Nanobody variants against a large polyvalent protein-associated domain

The target was a bacterial large polyvalent protein-associated domain-containing protein, and the sequence used may represent a single domain of it.

Target sequence: MYDLKWILDHDDKYRYQLLDRMRMDCAYYLGNGQIYENHLWADNEKEQIEYMKAIWNSFPAESKPEWLTYEQILECEEKMMALKVLKEAQV

Starting nanobody (VHH) sequence: QLQLVESGGGLVQAGGSLRLSCTASGSSFFFGWFRQGPGKEREFVAVILYRSKVTYYVDSVKGRFTISRDNAKNTLYLQMNSLKSEDTAVYYCAAPTSIFEDSWYWGKGTRVTVSS

Folding the sequences together gives this model.
């Protein structure tokens, strides 16, 4: 069982690698992953975004990853919400 | 509690145009238009994403309807062109109560009637 406290207790290298994996999982979910939550590291959209925000914020300003902005996490969040709503509305 | 107030509905001839407005009491990054025609279930019409500016439309209105947003006025618009009798419905503005929940804030709706 992996939770946010467990994630944040890891060193910078682990937290960078996990955040990059979660970024790639979101890109897959939005594209070829067809909006299946089990393609996300956290297995659901809400926790995925919550964890990505927390990991990103855990780095000091000078150590934020160059390959992911907080705005990009927020754009991912809104796109995941929109696609989920559209999938449900096709019922 | 987010409040949504629609306006701009009315009676229009087929082929005509209307512009609906929705004024929100607060900010949301996900606003959309839905409609409910006579004897039908409520259906999705259009949405605009605030950050990415991406829009999605139901196929039946694509090319005829345009959703837009005025952030300064906290107002959502639906420009409806080339109206058809099938577009007759009560149009609702909506926003989700949270980003991944099934529940929504809804306006009271504005009636659009398209006569032939």
């Amino acid at each position: 069982m992996y939770d946010l406290k467990w994630i944040l207790d890891h060193d910078d290298k682990y937290r960078y690698q996990l955040l990059d994996r979660m970024r790639m999982d979101c890109a897959y979910y939005l594209g070829n992953g067809q909006i299946y939550e089990n393609h996300l590291w956290a297995d659901n959209e809400k926790e995925q975004i919550e964890y990505m925000k927390a990991i990103w914020n855990s780095f000091p300003a000078e150590s934020k990853p160059e390959w992911l902005t907080y705005e990009q996490i927020l754009e991912c969040e809104e796109k995941m919400m929109a696609l989920k709503v559209l999938k449900e509305a096709q019922v | 509690q987010l409040q949504l107030v629609e306006s701009g509905g009315g009676l229009v001839q087929a082929g005509g145009s209307l512009r609906l407005s929705c004024t929100a009491s607060g900010s949301s990054f996900f606003f959309g238009w839905f409609r409910q025609g006579p004897g039908k279930e409520r259906e999705f019409v259009a949405v605009i994403l605030y950050r990415s500016k991406v829009t999605y439309y139901v196929d039946s209105v694509k090319g005829r309807f345009t959703i837009s947003r005025d952030n300064a006025k906290n107002t959502l618009y639906l420009q409806m062109n080339s109206l058809k009798s099938e577009d007759t419905a009560v149009y609702y503005c909506a926003a989700p109560t949270s980003i991944f929940e099934d529940s929504w804030y809804w306006g009271k709706g504005t009636r659009v009637t398209v006569s032939s």

The site was helical. Most of it lay between target Glu71 and Ala89, a stretch that begins rich in glutamates and turns largely hydrophobic from Met80 to Leu86, with Glu45, Lys46 and Ile49 alongside. Residues are numbered sequentially along each chain, not by an antibody scheme.

All structures and binding outcomes described here were computed, and none was measured. Each step made one or more substitutions in the binder and was compared with the parent, meaning the best design up to that point.

The first step, Arg51→Gly, gave a poorer predicted binder. In the parent, the arginine formed a salt bridge with target Glu71, lay against Leu74 and Glu78, and made a backbone hydrogen bond to Glu78. The variant could not be placed reliably on the target. Glycine removes the side chain and loosens the backbone, and either effect may have mattered.

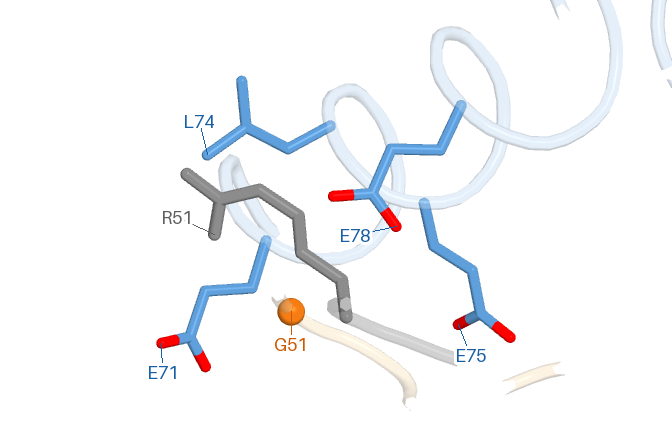
Arg51→Gly near target Glu71, Leu74 and Glu78, with the old side chain in gray, the new one in orange and target residues in blue. These views use one predicted model apiece and draw its polar contacts as dashes; the text counts only contacts that most of the models share.

Arg51→Gly/Ser52→Thr also produced a poorer predicted binder. Binder Ser52 had hydrogen-bonded to target Glu78 through both backbone and side chain, and threonine keeps a hydroxyl, but no dependable complex emerged. Since the glycine was unfavorable alone, this showed only that threonine did not rescue it.

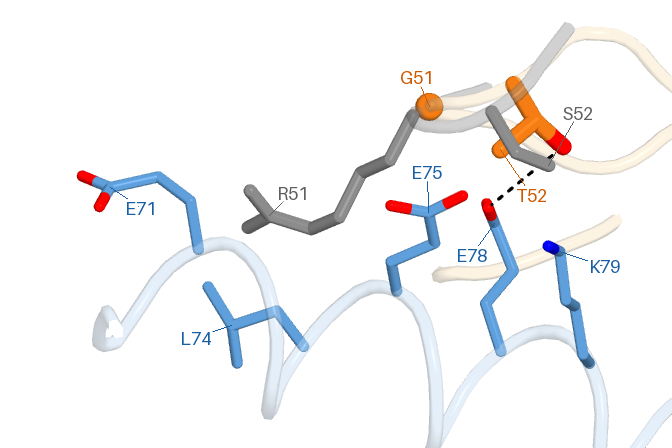
Arg51→Gly/Ser52→Thr beside target Glu71, Leu74, Glu75, Glu78 and Lys79.

With Tyr56→His, the design became a poorer predicted binder. The tyrosine had rested on target Leu83 and Leu86, whereas the variant's placement was uncertain. A smaller, more polar ring probably covers these leucines less well.

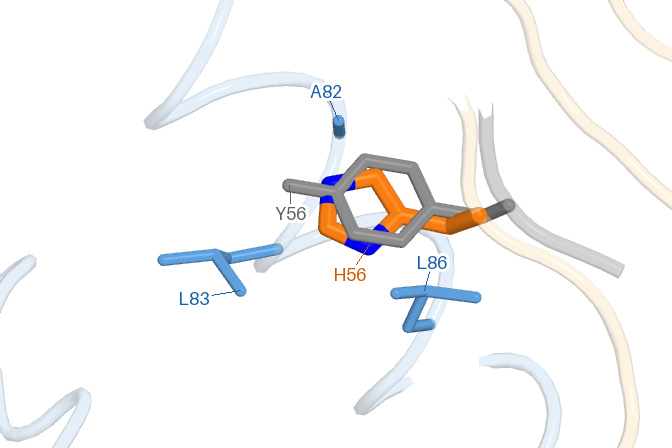
Tyr56→His with target Ala82, Leu83 and Leu86.

Trp104→Tyr left predicted binding about the same, and the parent was kept. Tryptophan packed against target Val85, while tyrosine only grazed it. Close contact from this position therefore seemed to contribute little.

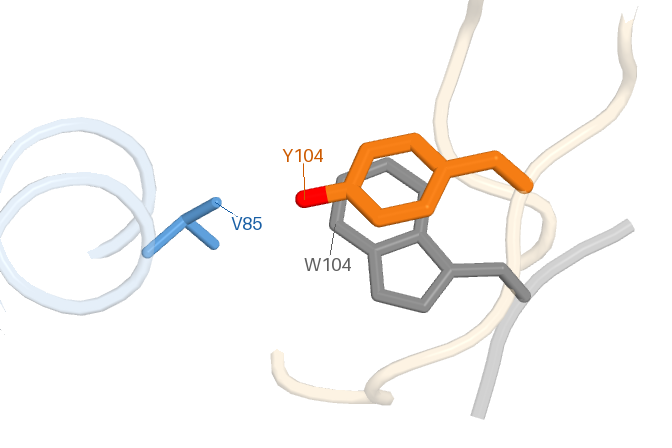
Trp104→Tyr next to target Val85.

Arg51→Asn yielded a comparable predicted binder and was not carried forward. The salt bridge to target Glu71 and the packing on Leu74 disappeared, but asparagine kept the packing and backbone hydrogen bond to Glu78 and added a side-chain hydrogen bond to it. Elsewhere, binder Ser52 met target Glu75, binder Glu101 formed a salt bridge with target Lys46, and binder Asp102 no longer sat near the like charge of target Glu88. These changes may have offset the loss of the arginine.

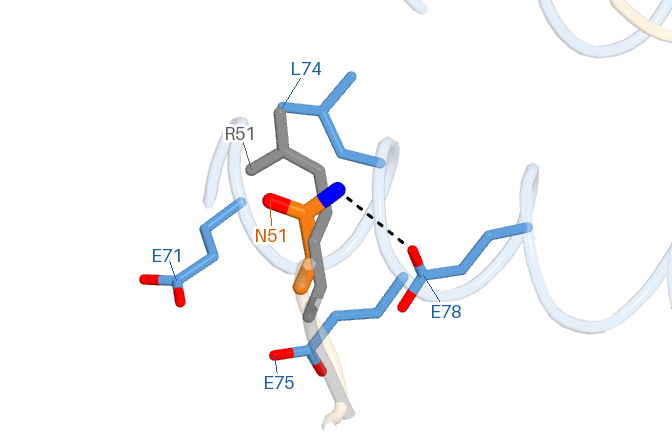
Arg51→Asn among target Glu71, Leu74, Glu75 and Glu78.

The pair Phe30→Tyr/Tyr56→Trp made a poorer predicted binder. The original rings had contacted the target's hydrophobic patch, position 30 at Ala82 and position 56 at Leu83 and Leu86. Both replacements are larger, so crowding is plausible, but the modelled complex was too uncertain to show it, and neither substitution was tested alone.

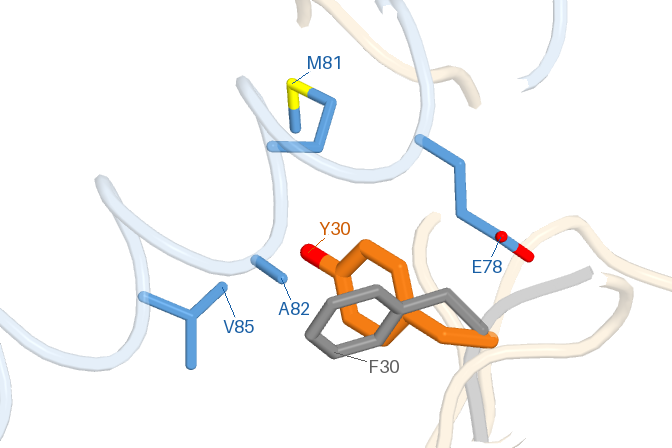
Phe30→Tyr with target Glu78, Met81, Ala82 and Val85.

Ser52→Tyr resulted in a poorer predicted binder. Serine's hydrogen bonds to target Glu78 gave way to a model with no well-defined binding position. Tyrosine carries its hydroxyl at the far end of a bulky ring, which probably cannot reproduce such a close interaction.

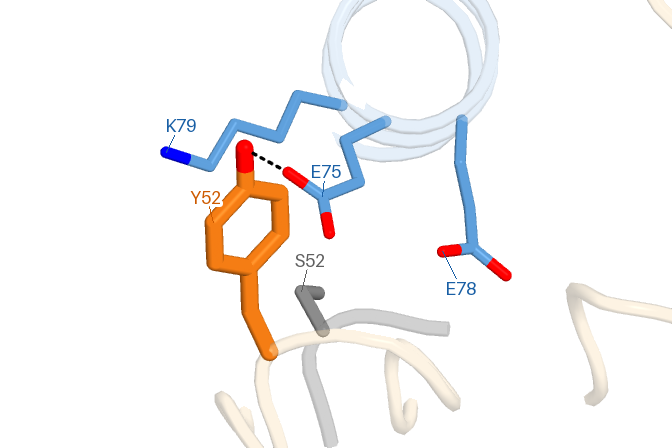
Ser52→Tyr near target Glu75, Glu78 and Lys79.

The variant carrying Leu49→Ile/Arg51→Asn was a poorer predicted binder. Leucine had lain against target Glu78, Lys79 and Ala82, close to the arginine's contacts, and the new arrangement could not be established. Asparagine alone had been tolerated, which points to isoleucine or to the combination. A side chain that branches next to the backbone may fit badly so near the helix.

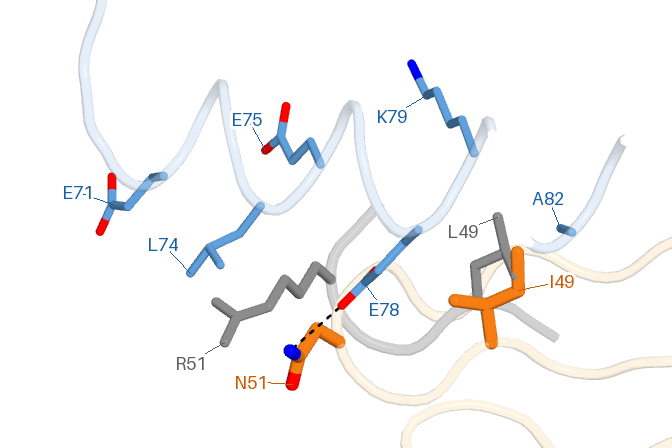
Leu49→Ile/Arg51→Asn with target Glu71, Leu74, Glu78, Lys79 and Ala82.

Tyr50→Val led to a poorer predicted binder. The tyrosine had made only marginal contact with target Glu78, and the variant had no trustworthy placement, so the contacts do not explain the result. The ring may help support the binder's own loop.

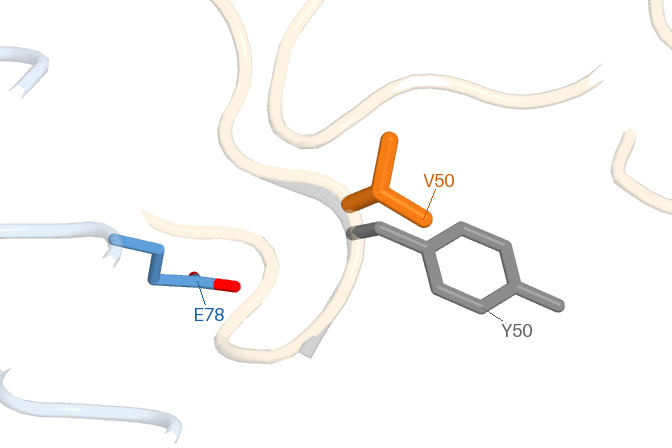
Tyr50→Val beside target Glu78.

After Leu49→Lys, the nanobody was a poorer predicted binder. Leucine's packing on target Glu78, Lys79 and Ala82 had no reliable counterpart in the new model. Although lysine could in principle pair with the glutamate, it would also bring a long, charged side chain into close quarters with the target's own lysine.

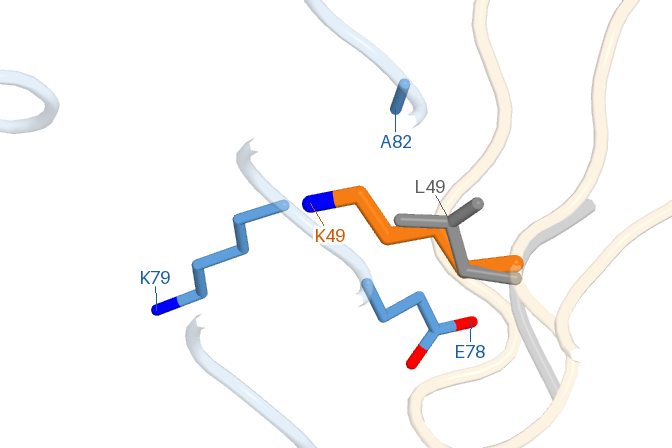
Leu49→Lys near target Glu78, Lys79 and Ala82.

Phe100→Arg made neither a better nor a poorer predicted binder, so the parent stayed. Phenylalanine had packed against target Glu45, Lys46, Met80 and Met81, while arginine found no consistent partner. The contacts do not explain why losing so much packing cost so little.

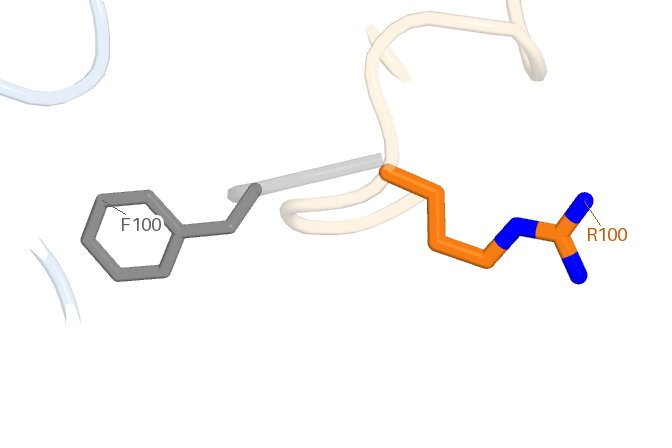
Phe100→Arg, with the old binder laid onto the new pose and no target residue close enough to be drawn.

Phe100→Lys gave a similar predicted binder to the parent and was likewise set aside. Of the ring's contacts, only packing against target Lys46 remained. Together with the arginine result, this suggested that an aromatic residue was not essential here, however well seated it looked.

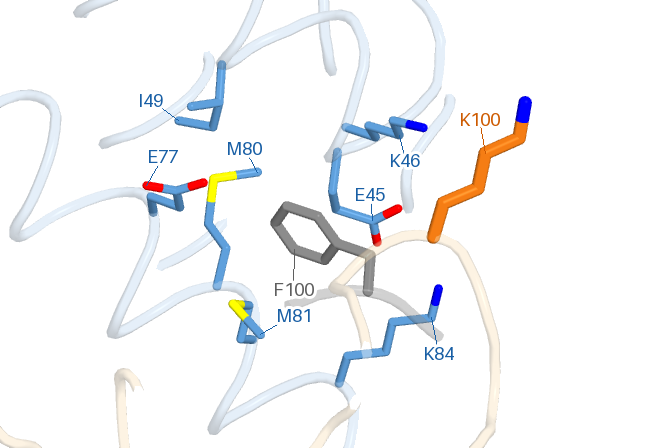
Phe100→Lys amid target Glu45, Lys46, Ile49, Glu77, Met80, Met81 and Lys84.

Phe29→Ser/Ile99→Gln gave a better predicted binder, which became the parent. Binder position 29 stayed peripheral, with phenylalanine skimming target Glu78 and serine skimming Glu78 and Met81. At position 99, isoleucine had packed on target Met81, and glutamine kept that contact while also packing against Glu77 and hydrogen-bonding to it. Glutamine suits such a boundary between nonpolar and acidic surface, since its methylene groups can pack while its amide donates a hydrogen bond. That is a plausible explanation, but the two substitutions were never separated, so neither can take the credit.

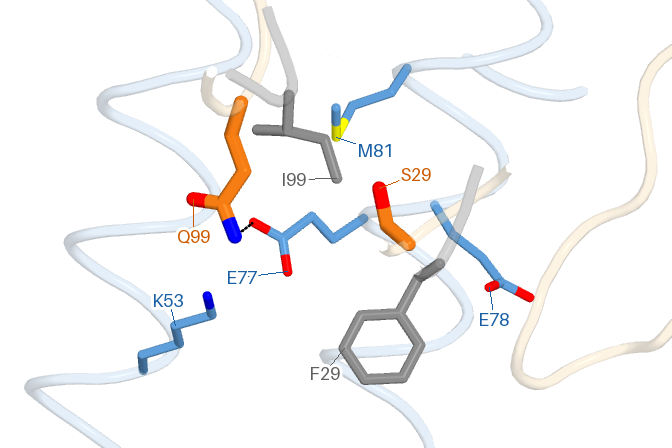
Phe29→Ser/Ile99→Gln with target Lys53, Glu77, Glu78 and Met81.

On the new parent, Pro96→Lys left predicted binding essentially unchanged and was not kept. Proline had sat against target Met81, whereas lysine only brushed Met81 and Val85. Binder Phe100 also lost the contacts it made in this parent with target Ile49 and Glu77. This loop again appeared to tolerate some loss of packing.

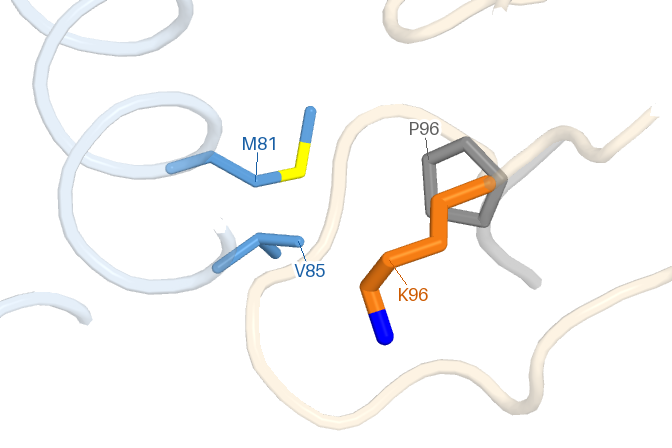
Pro96→Lys next to target Met81 and Val85.

Ser52→Tyr, repeated in this background, again made a poorer predicted binder. The serine had still been hydrogen-bonded to target Glu78, and the tyrosine variant again lacked a credible docking arrangement. The agreement between two parents strengthened the case for a small polar residue here.

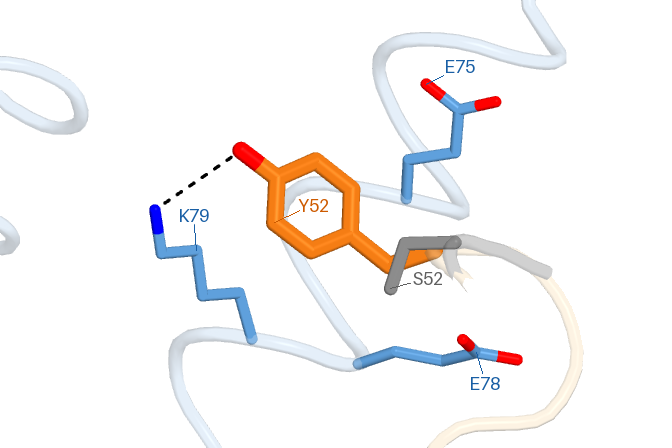
Ser52→Tyr alongside target Glu75, Glu78 and Lys79.

Arg51→Ser produced a poorer predicted binder. Arginine had spanned target Glu71, Leu74 and Glu78, and the serine variant's contacts could not be assigned with confidence. Serine, like glycine, may be too short to replace those interactions, whereas asparagine, on the earlier parent, had reached the target's Glu78 with its side chain.

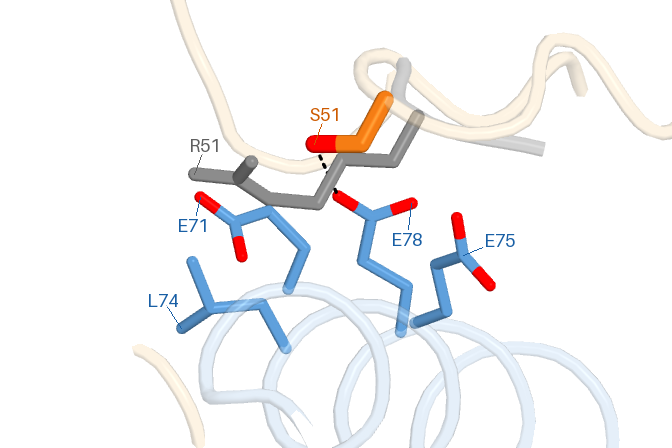
Arg51→Ser with target Glu71, Leu74, Glu75 and Glu78.

With Leu49→Gly, the design was a better predicted binder and was carried forward. Leucine's packing on target Glu78, Lys79 and Ala82 shrank to a glancing contact with Glu78. However, binder Phe30 gained contact with target Val85, and binder Phe44 with target Val85 and Ala89. Removing the side chain may have let the helix settle against the neighboring hydrophobic residues. Limited room at this position would also fit the results with lysine and the isoleucine-containing pair.

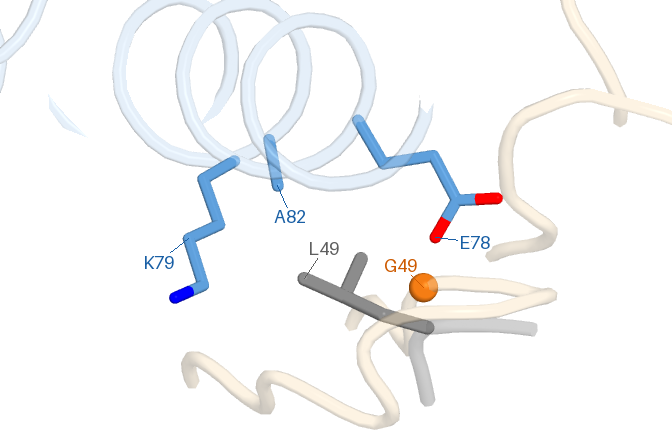
Leu49→Gly beside target Glu78, Lys79 and Ala82.

Phe30→Leu made a far better predicted binder, and this variant became the parent. Phenylalanine had been packing on target Met81 and Val85, while leucine packed on Met81 and Ala82. As the only substitution in the step, it accounted for the gain. The contact was hydrophobic both before and after, so shape is the likely reason: a smaller, branched side chain may fit over the alanine's low profile more snugly than a flat ring.

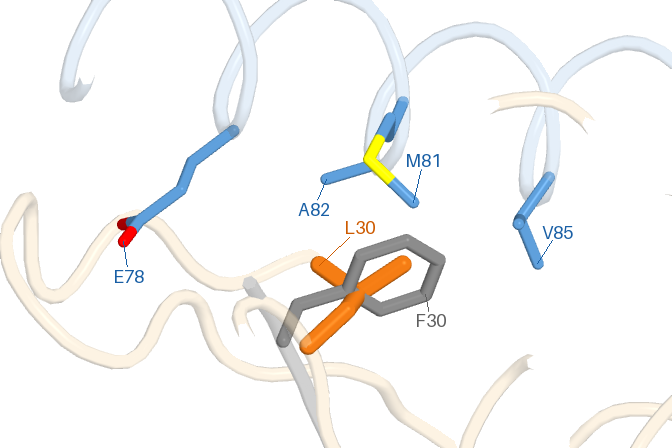
Phe30→Leu among target Glu78, Met81, Ala82 and Val85.

Leu30→Met/Val54→Trp gave a far poorer predicted binder, and the parent was retained. Methionine touched target Met81 and Ala82 as leucine had, and tryptophan touched target Lys79 as valine had. Binder Arg51 gained packing on target Glu71, while binder Ser52 lost its contact with target Glu75. These modest shifts do not explain so large a drop. Methionine's flexibility or tryptophan's bulk could have contributed, but their effects were not isolated.

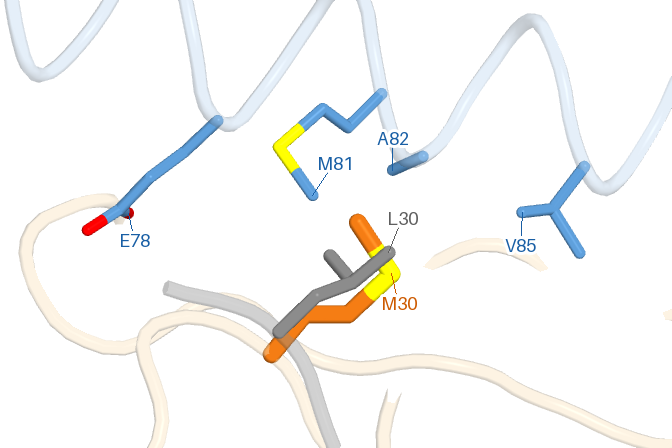
Leu30→Met with target Glu78, Met81, Ala82 and Val85.

The best design overall carried Phe29→Ser/Phe30→Leu/Leu49→Gly/Ile99→Gln. It was a far better predicted binder than the starting nanobody, and its interface was modelled with confidence.

Final sequence: QLQLVESGGGLVQAGGSLRLSCTASGSSSLFGWFRQGPGKEREFVAVIGYRSKVTYYVDSVKGRFTISRDNAKNTLYLQMNSLKSEDTAVYYCAAPTSQFEDSWYWGKGTRVTVSS

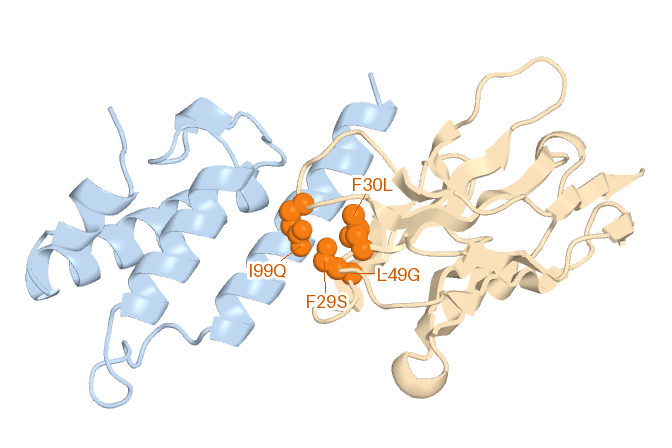
The whole final complex, with the target in pale blue, the binder in pale orange and the side chains that differ from the start as orange spheres.

On the hydrophobic part of the site, the predictions favored fit over bulk. They preferred leucine at binder position 30, against target Met81 and Ala82, and glycine at position 49. They also favored keeping binder Tyr56 over target Ala82, Leu83 and Leu86. Binder Phe44 and Val47 added to this nonpolar face but were never varied.

On the acidic part, the predictions favored retaining binder Tyr50, Arg51 and Ser52, all of which made backbone hydrogen bonds to target Glu78 in the final model. Position 51 seemed to need a polar side chain with enough reach, either arginine to target Glu71 or asparagine to Glu78, and position 52 a small hydrogen-bonding one. Binder Gln99, against target Glu77 and Met81, was favored in company with binder Ser29. Binder positions 96, 100 and 104 tolerated the substitutions tried without benefiting from them.

In the binder, the predictions argued against glycine or serine at 51, tyrosine at 52, valine at 50, lysine at 49 and histidine at 56. They also disfavored isoleucine at 49 paired with asparagine at 51, and both pairs that combined a change at 30 with tryptophan at 54 or 56. Overall, they favored compact nonpolar packing around target Met81 and Ala82, room for the helix at binder position 49, and intact hydrogen bonding to target Glu78.